Researcher: The surface this minibinder covers is a patch of helices and neighbouring loops on an IrrE N-terminal-like domain-containing protein from Campylobacterales.

The target sequence: MSEARYTKEQISNLAADVLEFYSNKQYPVKVLSIAHNLGLQVFKTTFSRDDVSGMLKAQEAKIYIAESDGIRRQRFSIAHEIGHYVLHYKGNIFAEKEEKKHISYRNNLSSLGFSIKEIEANFFAANLLMPQDRVKELYEQGFSLYEIADFFQVSYAAMAHRFDFLGYD

The starting binder, 79 residues long: MSTEEIIKNAKKIIKKGKKNPKKTPKNEIFSPILELYALAANTKDPEIREEAYELIREMLELLKEIKKAQGEDDDDDDD

The predicted pose of the binder on its target:
């Protein structure tokens, strides 16, 4: 029996609820503001290992992200660590308390992820930064993948994965 | 941290917040929502899962009351 597994619908709804509570419907989504409203502090740092993109110290409510990453990558890393905070720390009533920090490695940049929790945090981040209804709205207005990615300030690769998920060309 | 305790706590928070939305911090409402999502994800009982979703919906309605009472409503209605 593994820890709780959220469905994609549950993660999508939770991300939408985070936006409803802590966002003013501003786009691109102000991910730093959302973190601060959740009581999280975000720090840019140089990790001693260059394969680390982010870290959550959940008990201290602190997120660390790689200063060397581009801004769109940093935004995704923050959203990813928020995902761990809300899904795997604050909301996990079945978790053991021993996890003091979580380290996000660049080697899980592929869409596959290496653990259930990483898959969930990535999907949460995608939903937080690229809300389905707003992506659909822009897509139906005829905007290209690249224009929509620029609107949300996410990488073209991230938006391409989002299009694949939503069934868009 | 039983199913009963999660549900009772959510109902208590909804009732308290409806009595005084002007003084209810949003973080008091959001934390039980996280517990309800975790309950919905873990329960094998579809009736408990549906009750968790219903309570989440009630808390989102309470959020609207809180925003109105605290003067935040103007930011959310353009669409």
């Amino acid at each position: 029996m593994s820890e709780a597994r959220y469905t994609k619908e549950q993660i999508s709804n939770l991300a939408a609820d985070v936006l409803e509570f802590y966002s003013n419907k501003q786009y691109p989504v102000k991910v730093l503001s959302i973190a601060h409203n959740l009581g999280l502090q975000v720090f840019k740092t140089t990790f001693s290992r260059d394969d680390v993109s982010g870290m959550l110290k959940a008990q201290e409510a602190k997120i660390y992200i790689a200063e060397s990453d581009g801004i769109r990558r940093q935004r995704f890393s923050i959203a990813h660590e928020i995902g761990h905070y809300v899904l795997h720390y604050k909301g996990n009533i079945f978790a053991e308390k021993e996890e003091k920090k979580h380290i996000s490695y660049r080697n899980n940049l592929s869409s596959l992820g290496f653990s259930i929790k990483e898959i969930e945090a990535n999907f949460f981040a995608a939903n937080l930064l690229m809300p389905q209804d707003r992506v659909k709205e822009l897509y139906e207005q005829g905007f290209s993948l690249y224009e929509i990615a620029d609107f949300f300030q996410v990488s073209y690769a991230a938006m391409a994965h989002r299009f694949d998920f939503l069934g868009y060309d | 941290m039983s199913t009963e305790e999660i549900i009772k706590n959510a109902k208590k928070i909804i009732k308290k917040g409806k009595k005084n939305p002007k003084k209810t911090p949003k973080n008091e409402i959001f934390s039980p929502i996280l517990e309800l999502y975790a309950l919905a994800a873990n329960t094998k009982d579809p009736e408990i899962r549906e009750e968790a979703y219903e309570l989440i919906r009630e808390m989102l309605e309470l959020l609207k009351e809180i925003k109105k009472a605290q003067g935040e409503d103007d930011d959310d209605d353009d669409d």

Modeller: The binder's second helix runs from target Phe21 and Tyr22 across to target Ile93 and Tyr6, with its third helix alongside. All structures and outcomes here are computed, and none has been tested experimentally.

Researcher: Binder Phe30, in the second helix, rests against target Val18, Phe21, Tyr22 and Leu38. Briefly, what does Phe30Lys do to binding?

Modeller: Impairs it severely, in the predictions. No reliable binding position emerges, probably because a charged side chain suits this hydrophobic patch poorly.

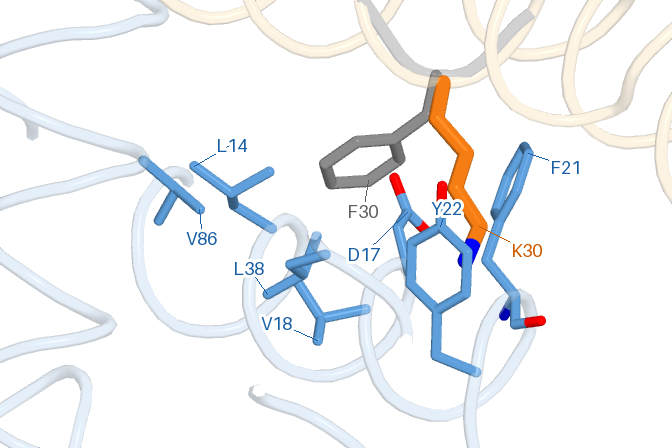
Phe30Lys overlaid on the baseline pose, with the old side chain gray, the new one orange, and target residues including Phe21 and Tyr22 blue. These views use one predicted model apiece and draw its polar contacts as dashes; the discussion ignores those that don't recur across predictions.

Researcher: Binder Leu34 touches target Leu14, Val86 and Lys90, and binder Tyr37 lies on target Asn13 and Leu14, hydrogen-bonding to Asp17. In the binder's tail, Asp75 has no lasting contact and Asp76 grazes target Lys25. Does combining Leu34Ala, Tyr37His, Asp75Met and Asp76Glu hurt?

Modeller: Yes, predicted binding suffers greatly. The binder shifts, with Ala34 keeping only target Lys90 and His37 moving to target Phe21 and Tyr22. The smaller interface side chains are plausible causes, but neither is isolated.

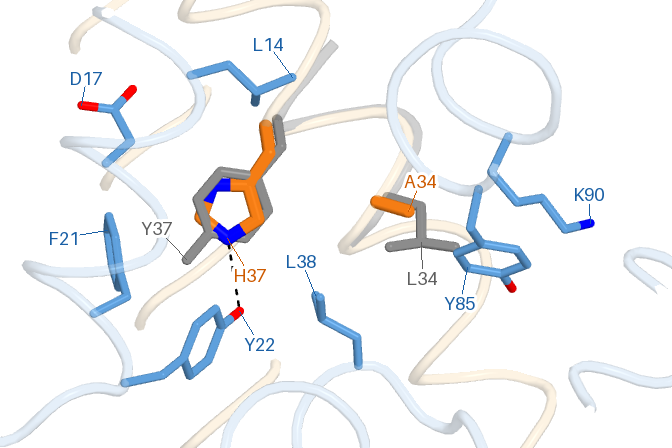
Tyr37His and Leu34Ala near target Phe21, Tyr22 and Lys90, with the baseline overlaid on the new pose.

Researcher: Binder Leu60, in the third helix, touches target Asp17 and Phe21. True or false: Leu60Lys would favor binding.

Modeller: False; predicted binding is about the same. Lys60 forms a salt bridge with target Asp17, but binder Lys67 loses its bridge to target Glu20, so the changes may cancel.

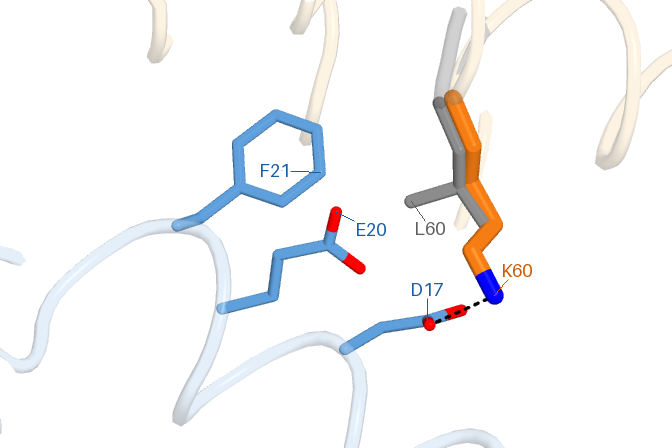
Leu60Lys beside target Asp17, Glu20 and Phe21.

Researcher: Back to binder Leu34, against target Leu14, Val86 and Lys90. If Leu34Ile were the only difference, would binding remain the same?

Modeller: No, it is predicted to increase, and this variant becomes the baseline. Ile34 keeps target Val86 and Lys90 but leaves Leu14, while binder Phe30 gains target Asp17. Branching nearer the backbone may seat the helix better.

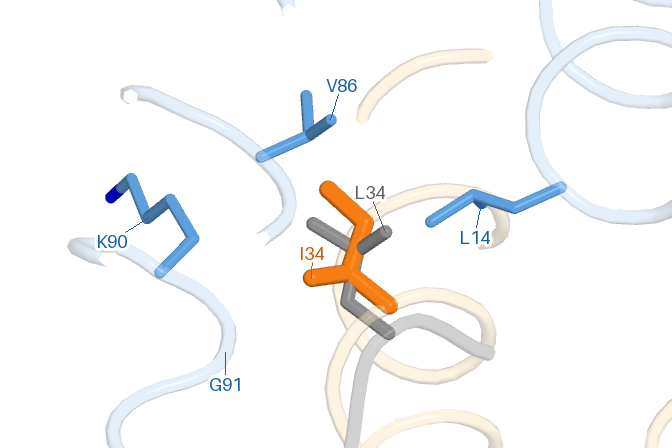
Leu34Ile among target Leu14, Val86 and Lys90.

Researcher: Binder Leu60 now touches just target Asp17. Is Leu60Lys harmful or helpful on this baseline?

Modeller: Neither, by the predictions. Lys60 pairs with target Asp17 and Glu20, but binder Lys67 again loses its salt bridge, suggesting another even trade. Leucine stays.

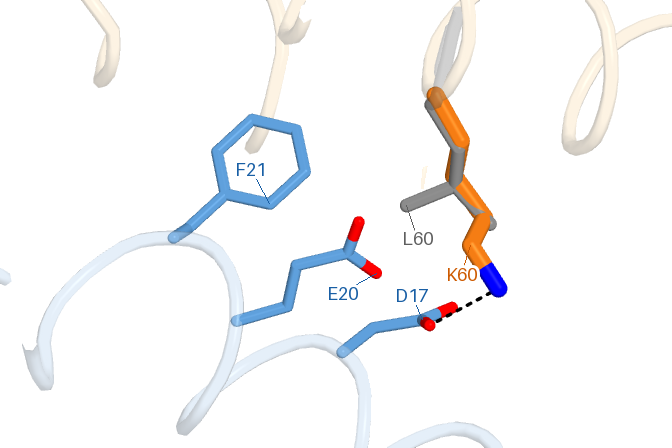
Leu60Lys with target Asp17, Glu20 and Phe21.

Researcher: Binder Ala41, late in the second helix, sits against target Tyr6. With Ala41Gly, would the complex be more or less stable?

Modeller: Much less stable, as modelled. Gly41 only brushes target Arg5 and Gln10. Losing the methyl group probably costs packing, and glycine may also loosen the helix.

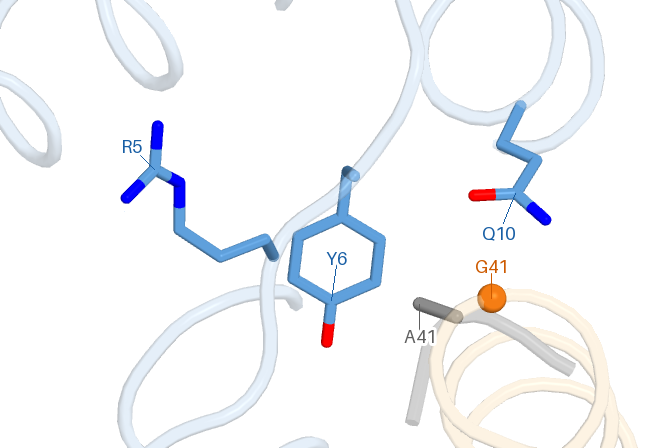
Ala41Gly near target Arg5, Tyr6 and Gln10.

Researcher: Binder Ile34 meets target Val86 and Lys90, and binder Ala38 meets target Gly91 and Ile93. Binder Leu39 and Ile56 skim target Ile93 and Asp17, respectively. Briefly, what does combining Ile34Leu, Ala38Ser, Leu39Lys and Ile56Leu do to binding?

Modeller: Impairs it sharply, as predicted, leaving no dependable pose. Reversing the earlier isoleucine gain probably contributes, and polar side chains may sit badly beside target Ile93, but their shares are unknown.

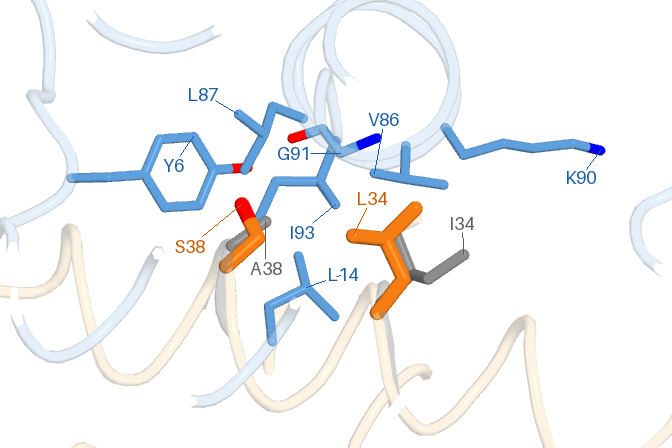
Ile34Leu and Ala38Ser overlaid on the baseline pose, near target Val86, Lys90, Gly91 and Ile93.

Researcher: Binder Glu35 touches target Ile93, binder Asn42 touches target Ala4 and Phe94, and binder Tyr37 and Leu60 share target Asp17. Do Glu35Pro, Tyr37Gly, Asn42Gln and Leu60Phe together hurt binding?

Modeller: Yes, predicted binding falls steeply, and the binder's placement becomes uncertain. Proline and glycine could disrupt the second helix, and the tyrosine ring is gone, though no single mutation can be blamed.

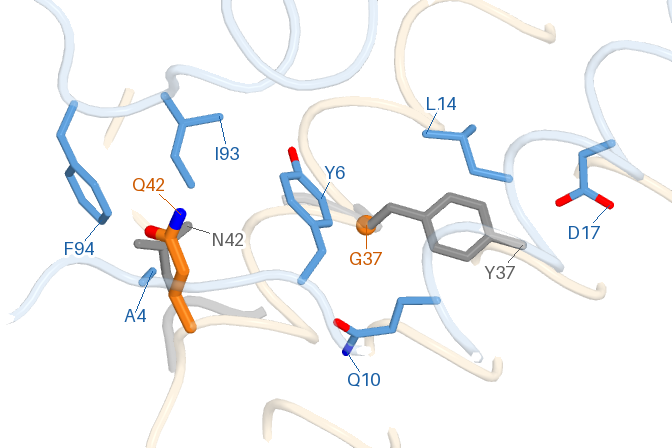
Tyr37Gly and Asn42Gln overlaid on the baseline pose, near target Ala4, Leu14, Asp17 and Phe94.

Researcher: Binder Phe30 covers the patch around target Val18, while binder Tyr37, Ala41 and Lys67 meet target Asp17, Tyr6 and Glu20, respectively. True or false: Phe30Ser, Tyr37Met, Ala41Thr and Lys67Arg together would favor binding.

Modeller: False; they are predicted to disfavor it strongly. No convincing arrangement appears. Removing two aromatic rings is a likely reason, although the other mutations may contribute.

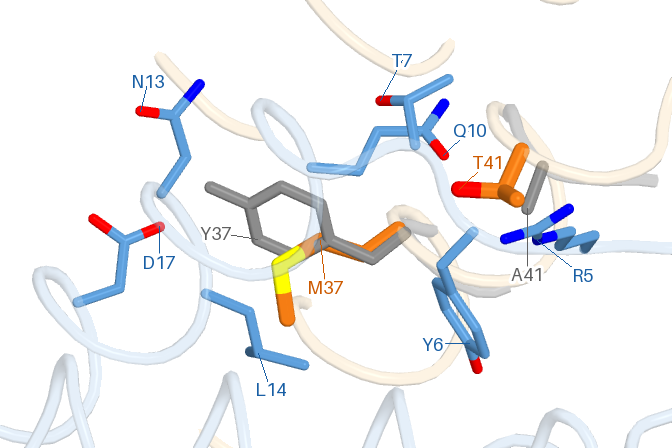
Tyr37Met and Ala41Thr overlaid on the baseline pose, near target Tyr6, Asn13, Leu14 and Asp17.

Researcher: Binder Asn27, early in the second helix, hydrogen-bonds to target Tyr22 and the backbone of target Asn37. With Asn27Leu alone, would binding remain the same?

Modeller: No, a large decrease is predicted. Leu27 touches target Leu38, while binder Ile29 and Ile33 lose target Phe21. Leucine's side chain cannot form those hydrogen bonds, which may hold this end of the helix in place.

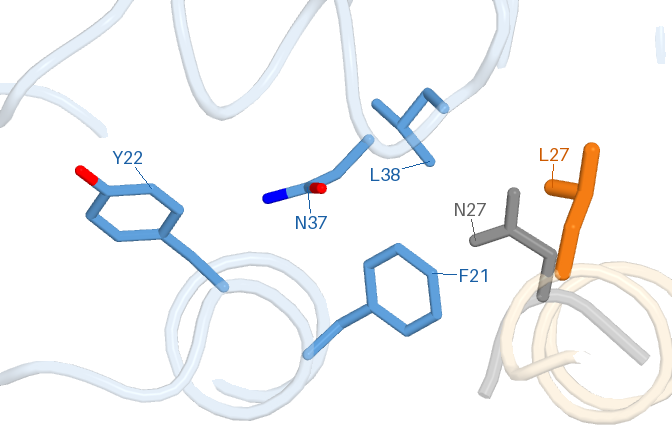
Asn27Leu near target Tyr22, Asn37 and Leu38.

Researcher: Binder Asn27, Ile34, Tyr37 and Asn42 have partners including target Tyr22, Val86, Asp17 and Phe94, respectively. Is combining Asn27Trp, Ile34Tyr, Tyr37His and Asn42Trp harmful or helpful?

Modeller: Very harmful, the predictions suggest. The binder sits differently, and Trp27 finds no steady partner. Tyr34 reaches target Leu38 and Tyr85, His37 moves to target Phe21 and Tyr22, and Trp42 adds target Tyr6 and Gln10. The combined bulk may prevent the original fit.

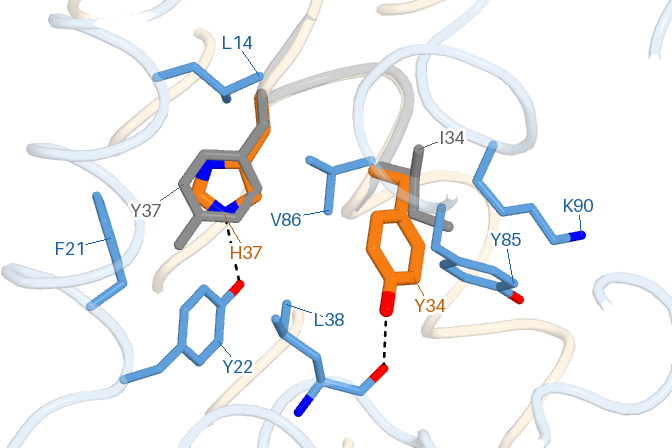
Ile34Tyr and Tyr37His near target Phe21, Tyr22 and Val86, with the baseline overlaid on the new pose.

Researcher: Binder Ile6, in the first helix, touches target Ile93, and binder Leu60 touches target Asp17. Binder Thr24, in a loop, and Ser31, in the second helix, lack stable contacts. With Ile6Val, Thr24Ser, Ser31Phe and Leu60Lys, would the complex be more or less stable?

Modeller: More stable, as modelled, so all four enter the baseline. Phe31 lies against target Leu38 and Lys90, and Lys60 bridges to target Asp17 and touches Phe21. Val6 only grazes target Ile93, and Ser24 stays free. Binder Lys64 gains target Glu20 and Phe21, while binder Ile29 and Ile33 lose that ring. The added Phe31 packing is an attractive explanation, since Leu60Lys alone is neutral, but no variant isolates it.

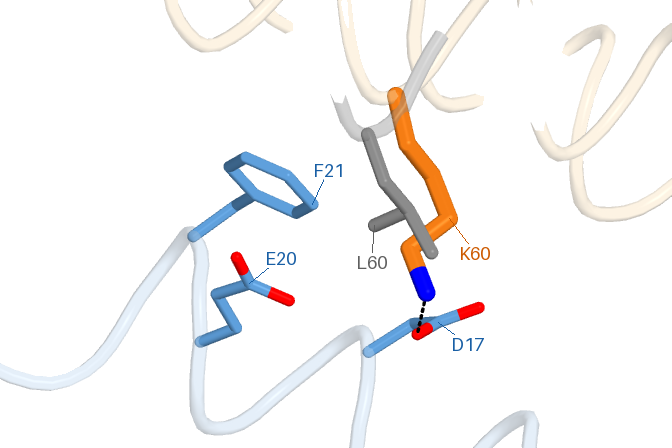
Leu60Lys alongside target Asp17, Glu20 and Phe21.

Researcher: Binder Lys64, in the third helix, now pairs with target Glu20 and leans on Phe21. Briefly, Lys64Arg and binding?

Modeller: Essentially no predicted effect. Arginine keeps both contacts, so either long, positive side chain seems to serve. Lysine stays.

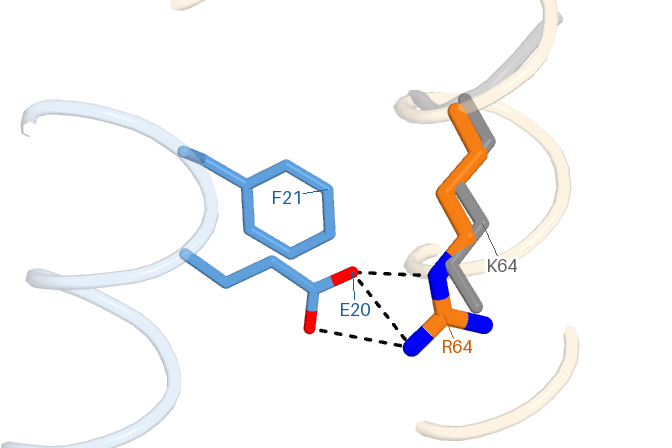
Lys64Arg beside target Glu20 and Phe21.

Researcher: Asp79, at the tip of the binder's tail, has no persistent target contact. Does Asp79Asn hurt binding?

Modeller: No, predicted binding is essentially unchanged. Asn79 also finds no regular partner, which probably explains why. The baseline stands.

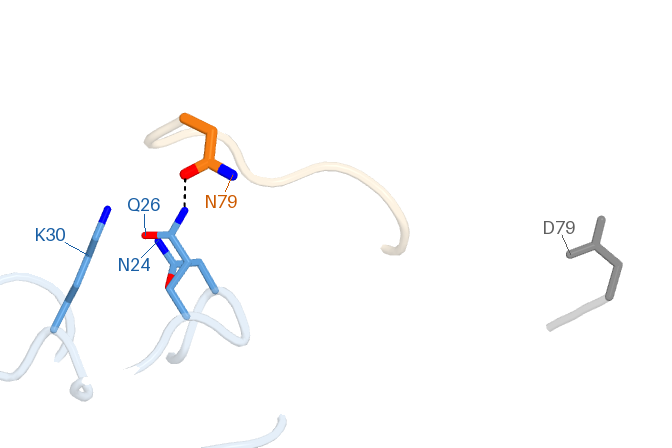
Asp79Asn with target Asn24, Gln26 and Lys30, the baseline overlaid on the new pose.

Researcher: Binder Asn42 rests on target Phe94. True or false: Asn42His would favor binding.

Modeller: False; computed binding stays about level. His42 meets the same ring and apparently adds little, so asparagine stays.

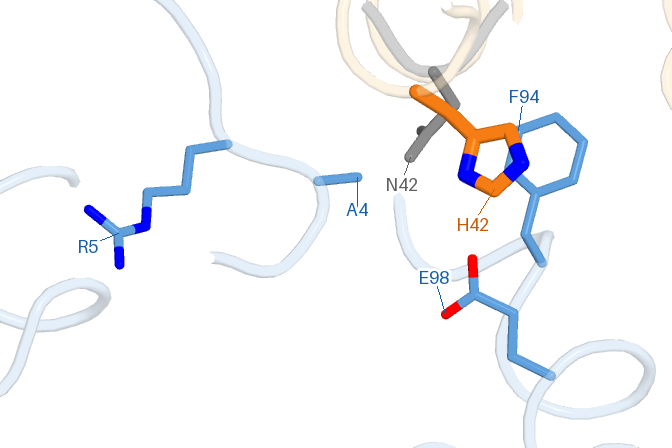
Asn42His near target Ala4 and Phe94.

Researcher: Which design is best overall?

Modeller: The one carrying Leu34Ile plus Ile6Val, Thr24Ser, Ser31Phe and Leu60Lys. It is predicted to bind better than the starting design, with a confidently modelled interface.

Its sequence: MSTEEVIKNAKKIIKKGKKNPKKSPKNEIFFPIIELYALAANTKDPEIREEAYELIREMKELLKEIKKAQGEDDDDDDD

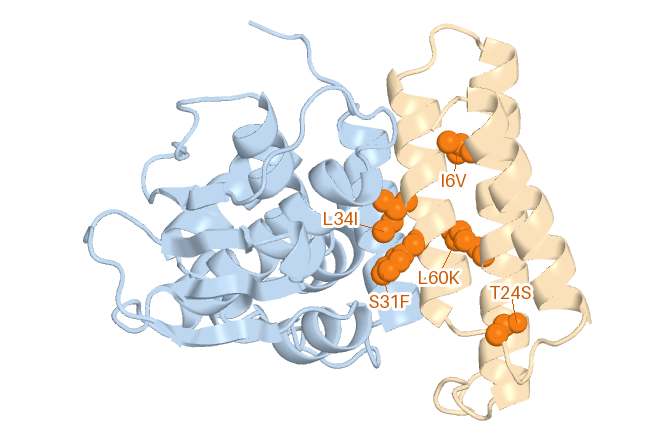
The final complex, with the target pale blue, the binder pale orange, and side chains that differ from the start as orange spheres.

Researcher: What does this target want from a binder?

Modeller: The predictions favor an intact second helix with hydrogen-bonding Asn27, aromatic Phe30 on the hydrophobic patch, isoleucine over leucine at 34, and Ala41 against target Tyr6. Single mutations support each of these. Binder Tyr37 bonding to target Asp17, small Ala38 and the added Phe31 also look useful, though that evidence comes only from combined mutations.

On the third helix, positive side chains suit target Asp17 and Glu20, but a new salt bridge may merely replace another. Binder positions 42, 64 and 79 tolerate the modest single swaps tried. The predictions argue against lysine at 30, leucine at 27 and glycine at 41, and against combinations that strip the second helix of its aromatic rings, insert helix breakers or crowd it with several bulky replacements.